Editing a minibinder against a bacterial DUF4286 domain-containing protein

Target sequence: MFLFNVTTHLDEAQEAEWLHWMQEEHIPTLLKGDYFNSATLTKVMVEEPMGGVTYTVQYTTDHKAIINGLYDRQAADLEAQLMKKFGSEVLSFKTPLKIIGQY

Starting binder: PPLTADERQVASDLRRLVADLRAEPGITDGLVKKATYAINKFERKARSTSDPEKRRAAAEFAQALVGNHVRSAIASARRRQ

The predicted pose of the binder on its target:
């Protein structure tokens, strides 16, 4: 089983609108596909040195295709919409992970 | 207060990373603008305070944020091929 972790940093002014977009559009669209089983959305509680807020979304999947660009191809349209709506103030980075154990 | 020499060097090094990002096939202008915005945000934060610990923390965060963004964006563009 694998996790696809997306970390996003954004300004507080964009937080409410971005969070709404994530919960109503981006996450549901990705979960409609066959590859992601669930998503966990979390907020980083530690104060940010440059201000702003940081969120993570961890998507679970059984498919190794995650490392071969599955997320990037399925999310491209939504990422373009994100850029139009929020501009350059929302930065994300992605980390494919293999679950080694759960305790 | 104005940027220190070290802070100007941090911003310069990060702008070189952005130039690398721009040169990578499959990178959109939007991805470049996001990296540039983060560098500008660092510079604004550094100029907004005289506290050297806050300025150092901002520089370290900016280096991680921009570095991770550039690395992730290049990897993502290559995965889409």
């Amino acid at each position: 089983m694998f996790l696809f972790n997306v970390t996003t940093h954004l300004d507080e002014a964009q937080e409410a609108e971005w969070l709404h977009w994530m919960q109503e559009e981006h996450i549901p669209t990705l979960l409609k596909g066959d590859y992601f089983n669930s998503a966990t959305l979390t907020k980083v509680m530690v104060e940010e040195p440059m201000g702003g807020v940081t969120y993570t979304v961890q998507y679970t999947t059984d498919h190794k295709a995650i490392i071969n660009g599955l997320y990037d191809r399925q999310a491209a349209d939504l990422e373009a919409q994100l850029m139009k709506k929020f501009g350059s103030e929302v930065l994300s980075f992605k980390t494919p992970l293999k679950i080694i154990g759960q305790y | 207060p104005p940027l220190t020499a070290d802070e100007r060097q941090v911003a310069s090094d990060l702008r070189r990373l952005v130039a690398d990002l721009r040169a990578e096939p499959g990178i959109t202008d939007g991805l470049v603008k996001k990296a540039t915005y983060a560098i500008n945000k660092f510079e604004r934060k550094a100029r907004s305070t005289s506290d050297p610990e806050k300025r150092r923390a901002a520089a370290e965060f900016a280096q991680a944020l921009v570095g991770n963004h550039v690395r992730s964006a290049i990897a993502s563009a290559r995965r889409r091929q």

Every structure and binding outcome here is a computational prediction, and nothing has been measured.

Round 1. The first edit is R to Y at position 80, in the binder's third helix, where the arginine rests against the target's D72. Does it bring about stronger binding than the starting design's? Result: yes, predicted binding is much stronger, and Y80 enters the baseline. The tyrosine touches both D72 and R73 of the target, and the binder's H69 gains a hydrogen bond to the backbone of target S92. An aromatic ring probably makes a better neighbor for R73 than another positive charge does.

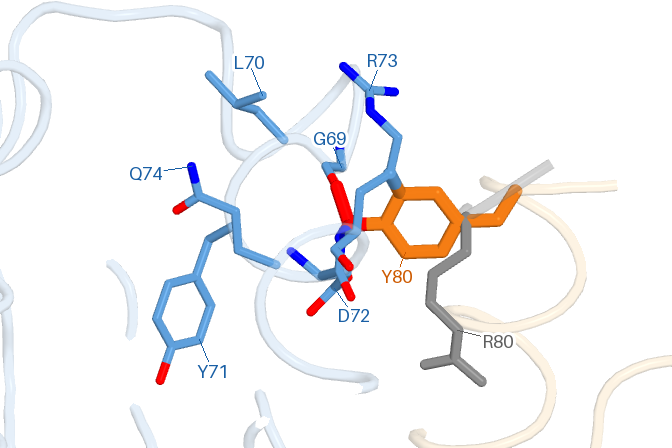
R to Y at position 80 near target D72 and R73, with the old side chain in gray, the new one in orange and target residues in blue. These views use one predicted model apiece and draw its polar contacts as dashes; a bond that most other predictions lack is treated as absent in the text.

Round 2. Next door, the binder's R79 forms a salt bridge with target D72. With R to D at position 79, does the binder gain or lose affinity? Result: it loses predicted affinity, and R79 stays. The aspartate puts a negative charge close to D72, so an attraction has likely become a repulsion.

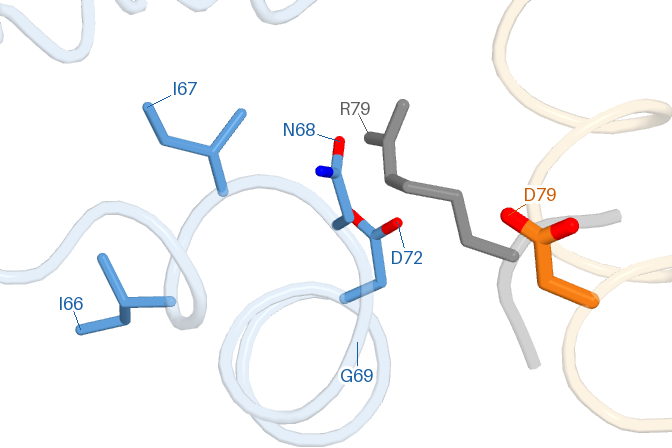
R to D at position 79, with target N68, G69 and D72.

Round 3. In the binder's second helix, G30 only grazes target M83. Is G to Y at position 30 harmful or helpful to the complex? Result: very harmful in the prediction, so the glycine stays. The model cannot place this variant on the target with confidence, which leaves no contacts to interpret. One possibility is that the helix passes too close to the target here to fit a large ring.

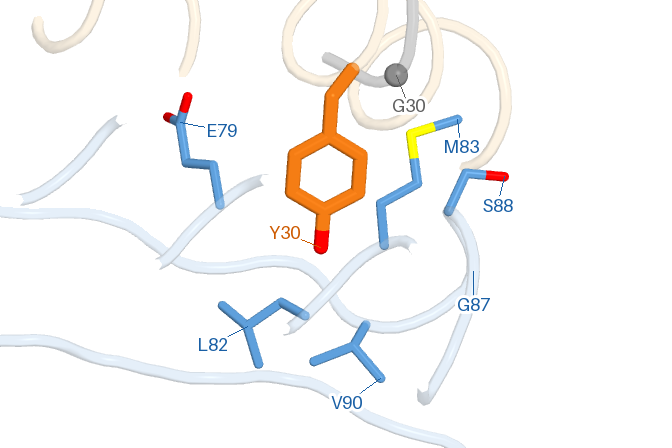
G to Y at position 30, with target M83, G87 and S88.

Round 4. One turn along, the binder's K33 lies against target M83. Does K to R at position 33 strengthen binding over the baseline? Result: no, predicted binding weakens sharply, and K33 is kept. No reliable bound arrangement emerges. The charge is unchanged, so arginine's broader tip may be the trouble, but there are no contacts to confirm it.

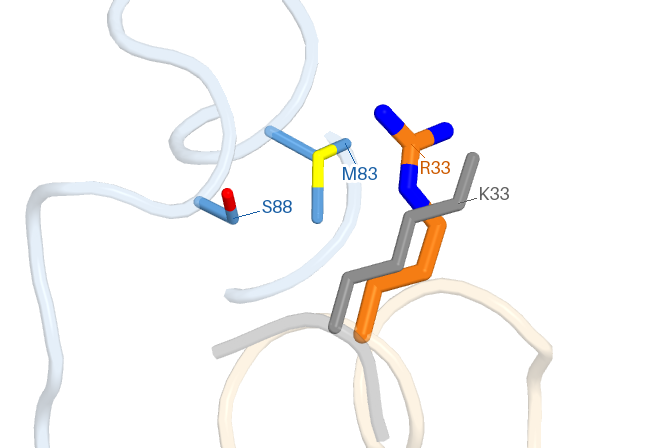
K to R at position 33, with target M83 and S88.

Round 5. The binder's H69, in the third helix, touches target L91 and hydrogen-bonds to the backbone of target S92. Does H to Y at position 69 raise or lower affinity? Result: predicted affinity rises greatly, and Y69 joins Y80 in the baseline. The tyrosine keeps the L91 contact but gives up the hydrogen bond. Elsewhere, binder K34 gains a hydrogen bond to the backbone of target G87, while binder K33 leaves target M83. The larger ring may cover the nonpolar L91 better, and the second helix may settle more favorably as well.

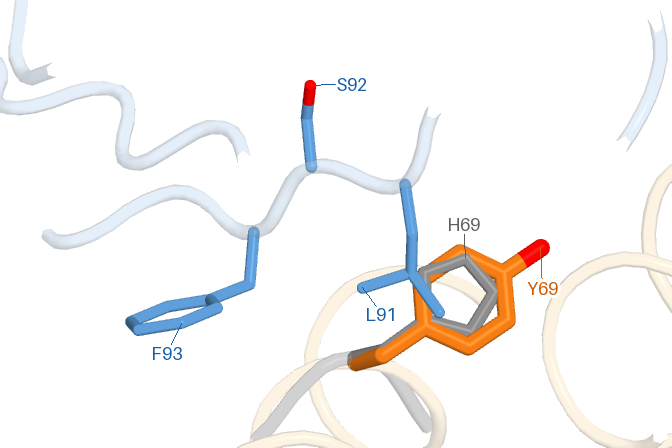
H to Y at position 69, with target L91, S92 and F93.

Round 6. The binder's L65, also in the third helix, nestles against H9, L91 and F93 on the target's strands. Does L to W at position 65 help or harm the complex? Result: it is predicted to do serious harm, and L65 remains. The tryptophan reaches target T7 and T8 and keeps H9 and F93, but loses L91. Binder Y69 also loses L91, and binder Y37 no longer leans on target D11, though binder Y80 adds a hydrogen bond to the backbone of target R73. Leucine seems to fit this spot closely, with a bulkier ring disturbing its neighbors.

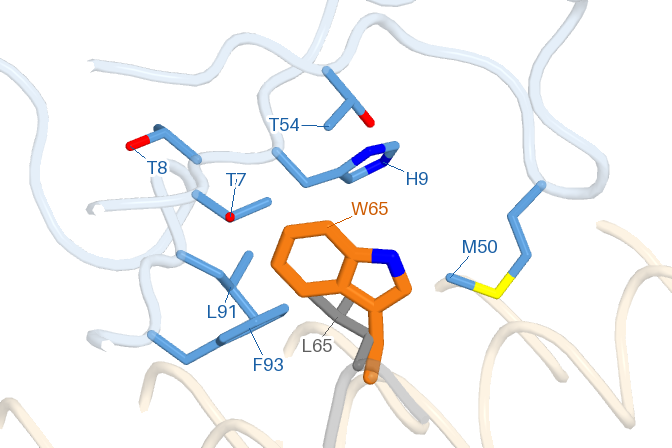
L to W at position 65, with target T7, T8, H9, L91 and F93.

Round 7. The binder's N68 sits against the ring of target F93. Does N to V at position 68 give tighter binding than the baseline? Result: no, computed binding is far weaker, so N68 stays. The variant's position on the target is too uncertain for contacts to explain the loss. Valine might seem a natural partner for phenylalanine, but it branches close to the backbone and is a relatively poor helix former, and either could matter.

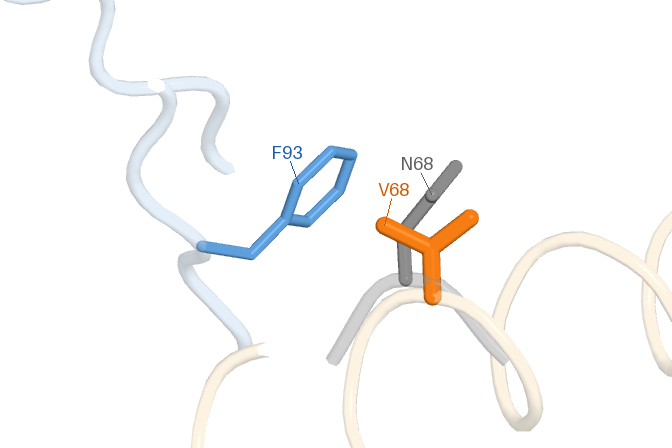
N to V at position 68, with target F93.

Round 8. The binder's S72 touches target F93 and hydrogen-bonds to the backbone of target K94. Is affinity gained or lost with S to E at position 72? Result: the prediction is a loss, and the serine is kept. The glutamate forms a salt bridge with K94, but it also comes near the target's negative D72 and gives up the serine's backbone bond and F93 contact. Binder S76 loses its hydrogen bond to K94, and binder R79 leaves target N68. The new salt bridge apparently cannot pay for the repulsion and the lost contacts.

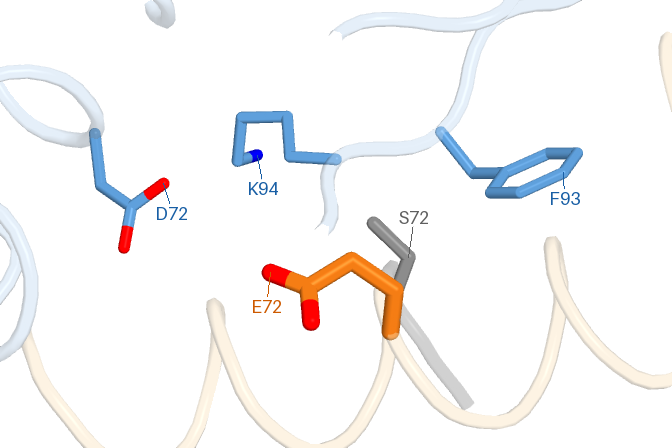
S to E at position 72, with target D72, F93 and K94.

Round 9. Back at the binder's L65, which contacts target H9, L91 and F93, is L to V at position 65 harmful or helpful? Result: strongly harmful by prediction, so leucine stays in the baseline. The model finds no trustworthy way to dock the variant. Valine is nonpolar but shorter, and may fail to span those target residues. Taken with the tryptophan result, this suggests that size and shape matter here along with hydrophobicity.

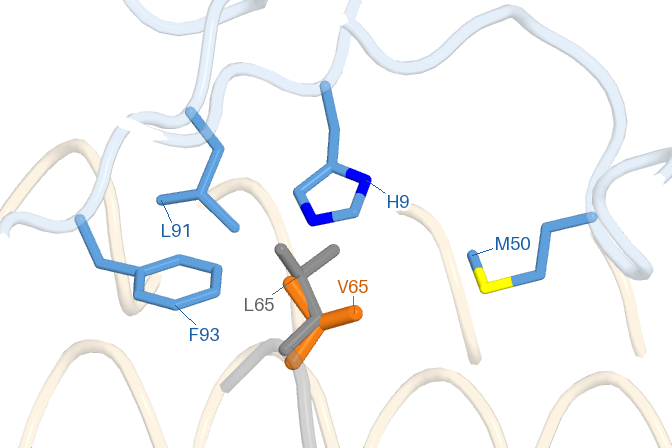
L to V at position 65, with target H9, L91 and F93.

Round 10. In the second helix, the binder's K41 hydrogen-bonds to target H9, forms a salt bridge with D11 and lies along M50. Does K to L at position 41 make binding stronger? Result: no, modelled binding becomes much weaker, and K41 is retained. Leucine keeps only the M50 contact. Binder Y37 also loses its hold on target D11, and binder S76 loses a hydrogen bond to target D72. The lysine's charged tip probably anchors this region in a way a hydrocarbon cannot.

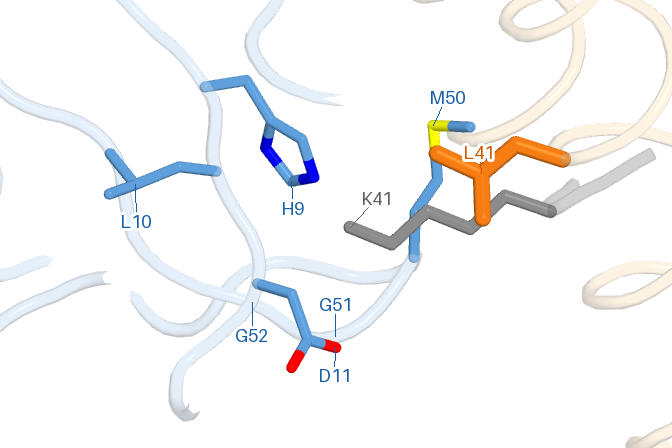
K to L at position 41, with target H9, D11 and M50.

Round 11. The binder's A58, in the third helix, just brushes the target loop carrying P49 and M50. Does the variant with A to L at position 58 gain or lose affinity? Result: it loses predicted affinity, and the alanine stays. Leucine makes fuller contact with both loop residues, and binder F61 picks up target E48. However, binder K41 loses its hydrogen bond to target H9, and binder L65 loses target F93. Extra bulk against the loop may shift the binder away from more valuable contacts.

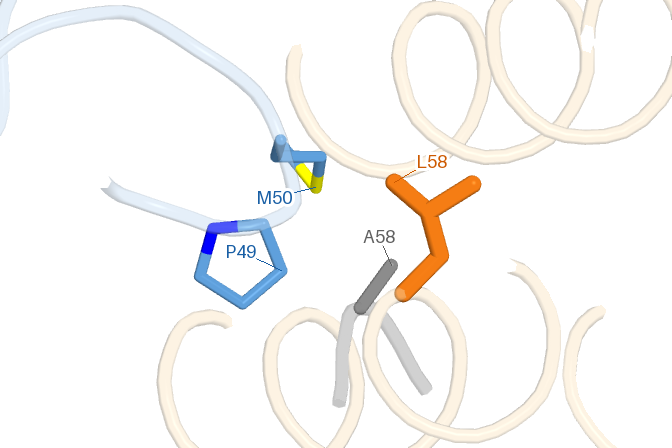
A to L at position 58, with target P49 and M50.

Round 12. The binder's L65 still lies against target H9, L91 and F93. Is L to Q at position 65 good or bad for the complex? Result: very bad in the model, and the baseline is unchanged. The prediction yields no dependable placement for this variant. Glutamine is near leucine in size, but its polar amide is probably a poor match for L91 and F93. With larger, smaller and polar replacements all faring badly, the site appears to need both leucine's shape and its nonpolar surface.

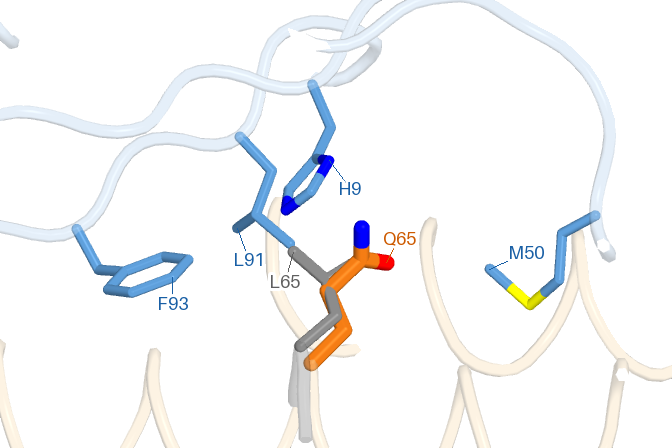
L to Q at position 65, with target H9, L91 and F93.

Round 13. The binder's A58 has only a glancing contact with target P49 and M50. Does A to V at position 58 improve binding over the baseline? Result: no, binding is expected to weaken, so A58 stays. Valine presses on P49 and, as with leucine, binder F61 gains target E48 while binder L65 loses target F93. The repeated pattern suggests that even modest added bulk here changes how the helix sits on the target.

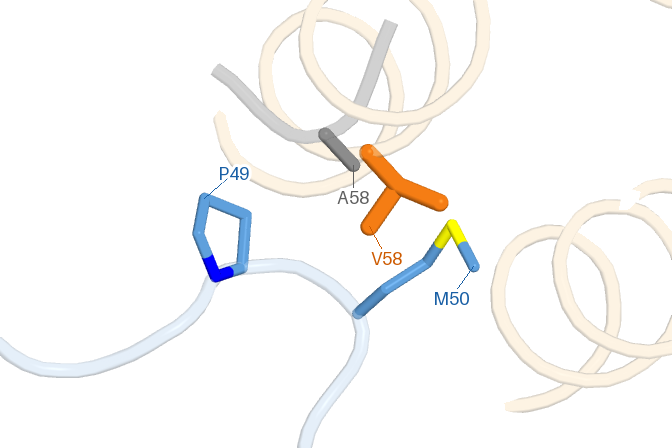
A to V at position 58, with target P49 and M50.

Round 14. The binder's Y37, in the second helix, hydrogen-bonds to target D11 and rests on D11 and E89. Does Y to S at position 37 gain affinity or give some up? Result: predicted affinity falls, and Y37 is kept. Serine scarcely reaches target S88 and E89 and misses D11. Binder K34 loses its bond to the backbone of target G87, and binder K45 loses target M50. A hydroxyl alone seems insufficient without the ring that carries it out to D11.

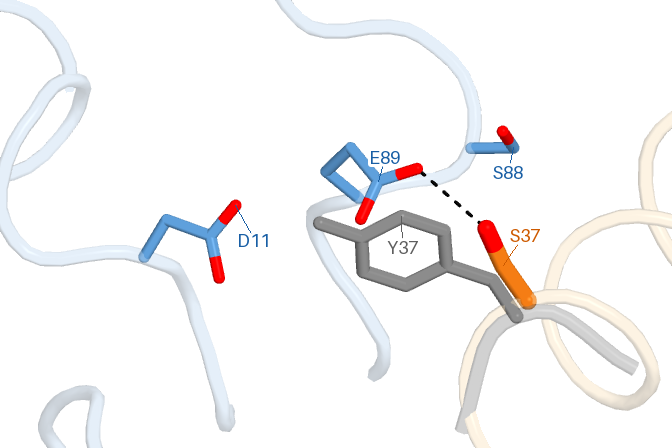
Y to S at position 37, with target D11, S88 and E89.

Round 15. The binder's K41 bonds to target H9, pairs with D11 and touches M50. Is K to Q at position 41 helpful or harmful? Result: the model finds it very harmful, and the lysine stays. Glutamine, like leucine, holds on to M50 alone. Since a polar but neutral side chain also misses H9 and D11, lysine's positive charge and reach are probably what count.

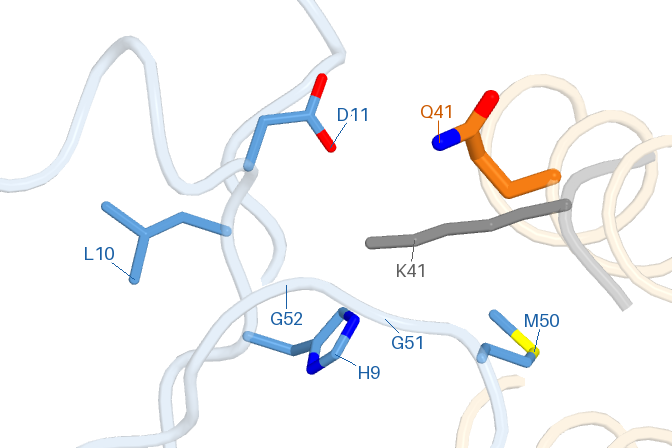
K to Q at position 41, with target H9, D11 and M50.

Round 16. In the second helix, the binder's K34 hydrogen-bonds to the backbone of target G87 and V90 and lies against S88 and L91. Does K to H at position 34 bring about stronger binding? Result: no, predicted binding is far weaker, and K34 remains. Histidine keeps the S88 and L91 contacts and the V90 bond, trades the G87 bond for one to the backbone of S88, and adds target M83. Binder Y69 also gains target S92. These contacts do not explain so large a loss, though lysine's charged tip may suit the loop's backbone oxygens better than a mostly neutral ring.

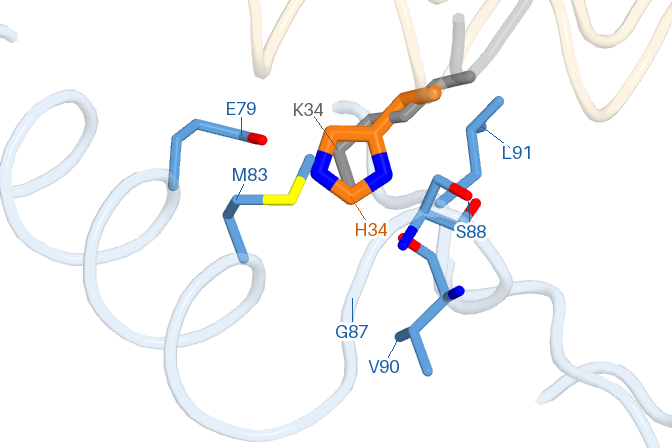
K to H at position 34, with target M83, G87, S88, V90 and L91.

The best design overall carries R to Y at position 80 and H to Y at position 69. It is predicted to bind far better than the starting design, and its modelled interface is a confident one.

Final binder: PPLTADERQVASDLRRLVADLRAEPGITDGLVKKATYAINKFERKARSTSDPEKRRAAAEFAQALVGNYVRSAIASARRYQ

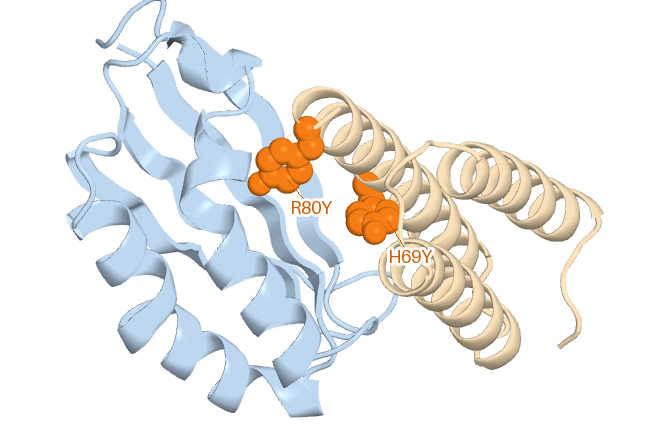
The whole final complex, with the target in pale blue, the binder in pale orange and the side chains that differ from the start as orange spheres.

What does this target want from a binder? The predictions favor a closely fitted nonpolar center, with leucine at binder position 65 against target H9, L91 and F93. They favor tyrosine at position 69 over target L91, and at position 80 beside target D72 and R73.

Around that center, they favor long, positive side chains on the binder: K34 for the backbone of the target's G87 to V90 loop, K41 for target H9 and D11, and R79 for target D72. Binder Y37 supplies the reach to bond with D11, and the small binder S72 meets the backbone of target K94.

The predictions argue against negative charge near target D72, added bulk at binder positions 30 and 58, and a larger, smaller or polar residue at 65. They also prefer the binder's K33 to arginine and its N68 to valine, for less certain reasons. New contacts alone are a poor guide, since several edits make them and still lower predicted affinity, often while displacing contacts elsewhere.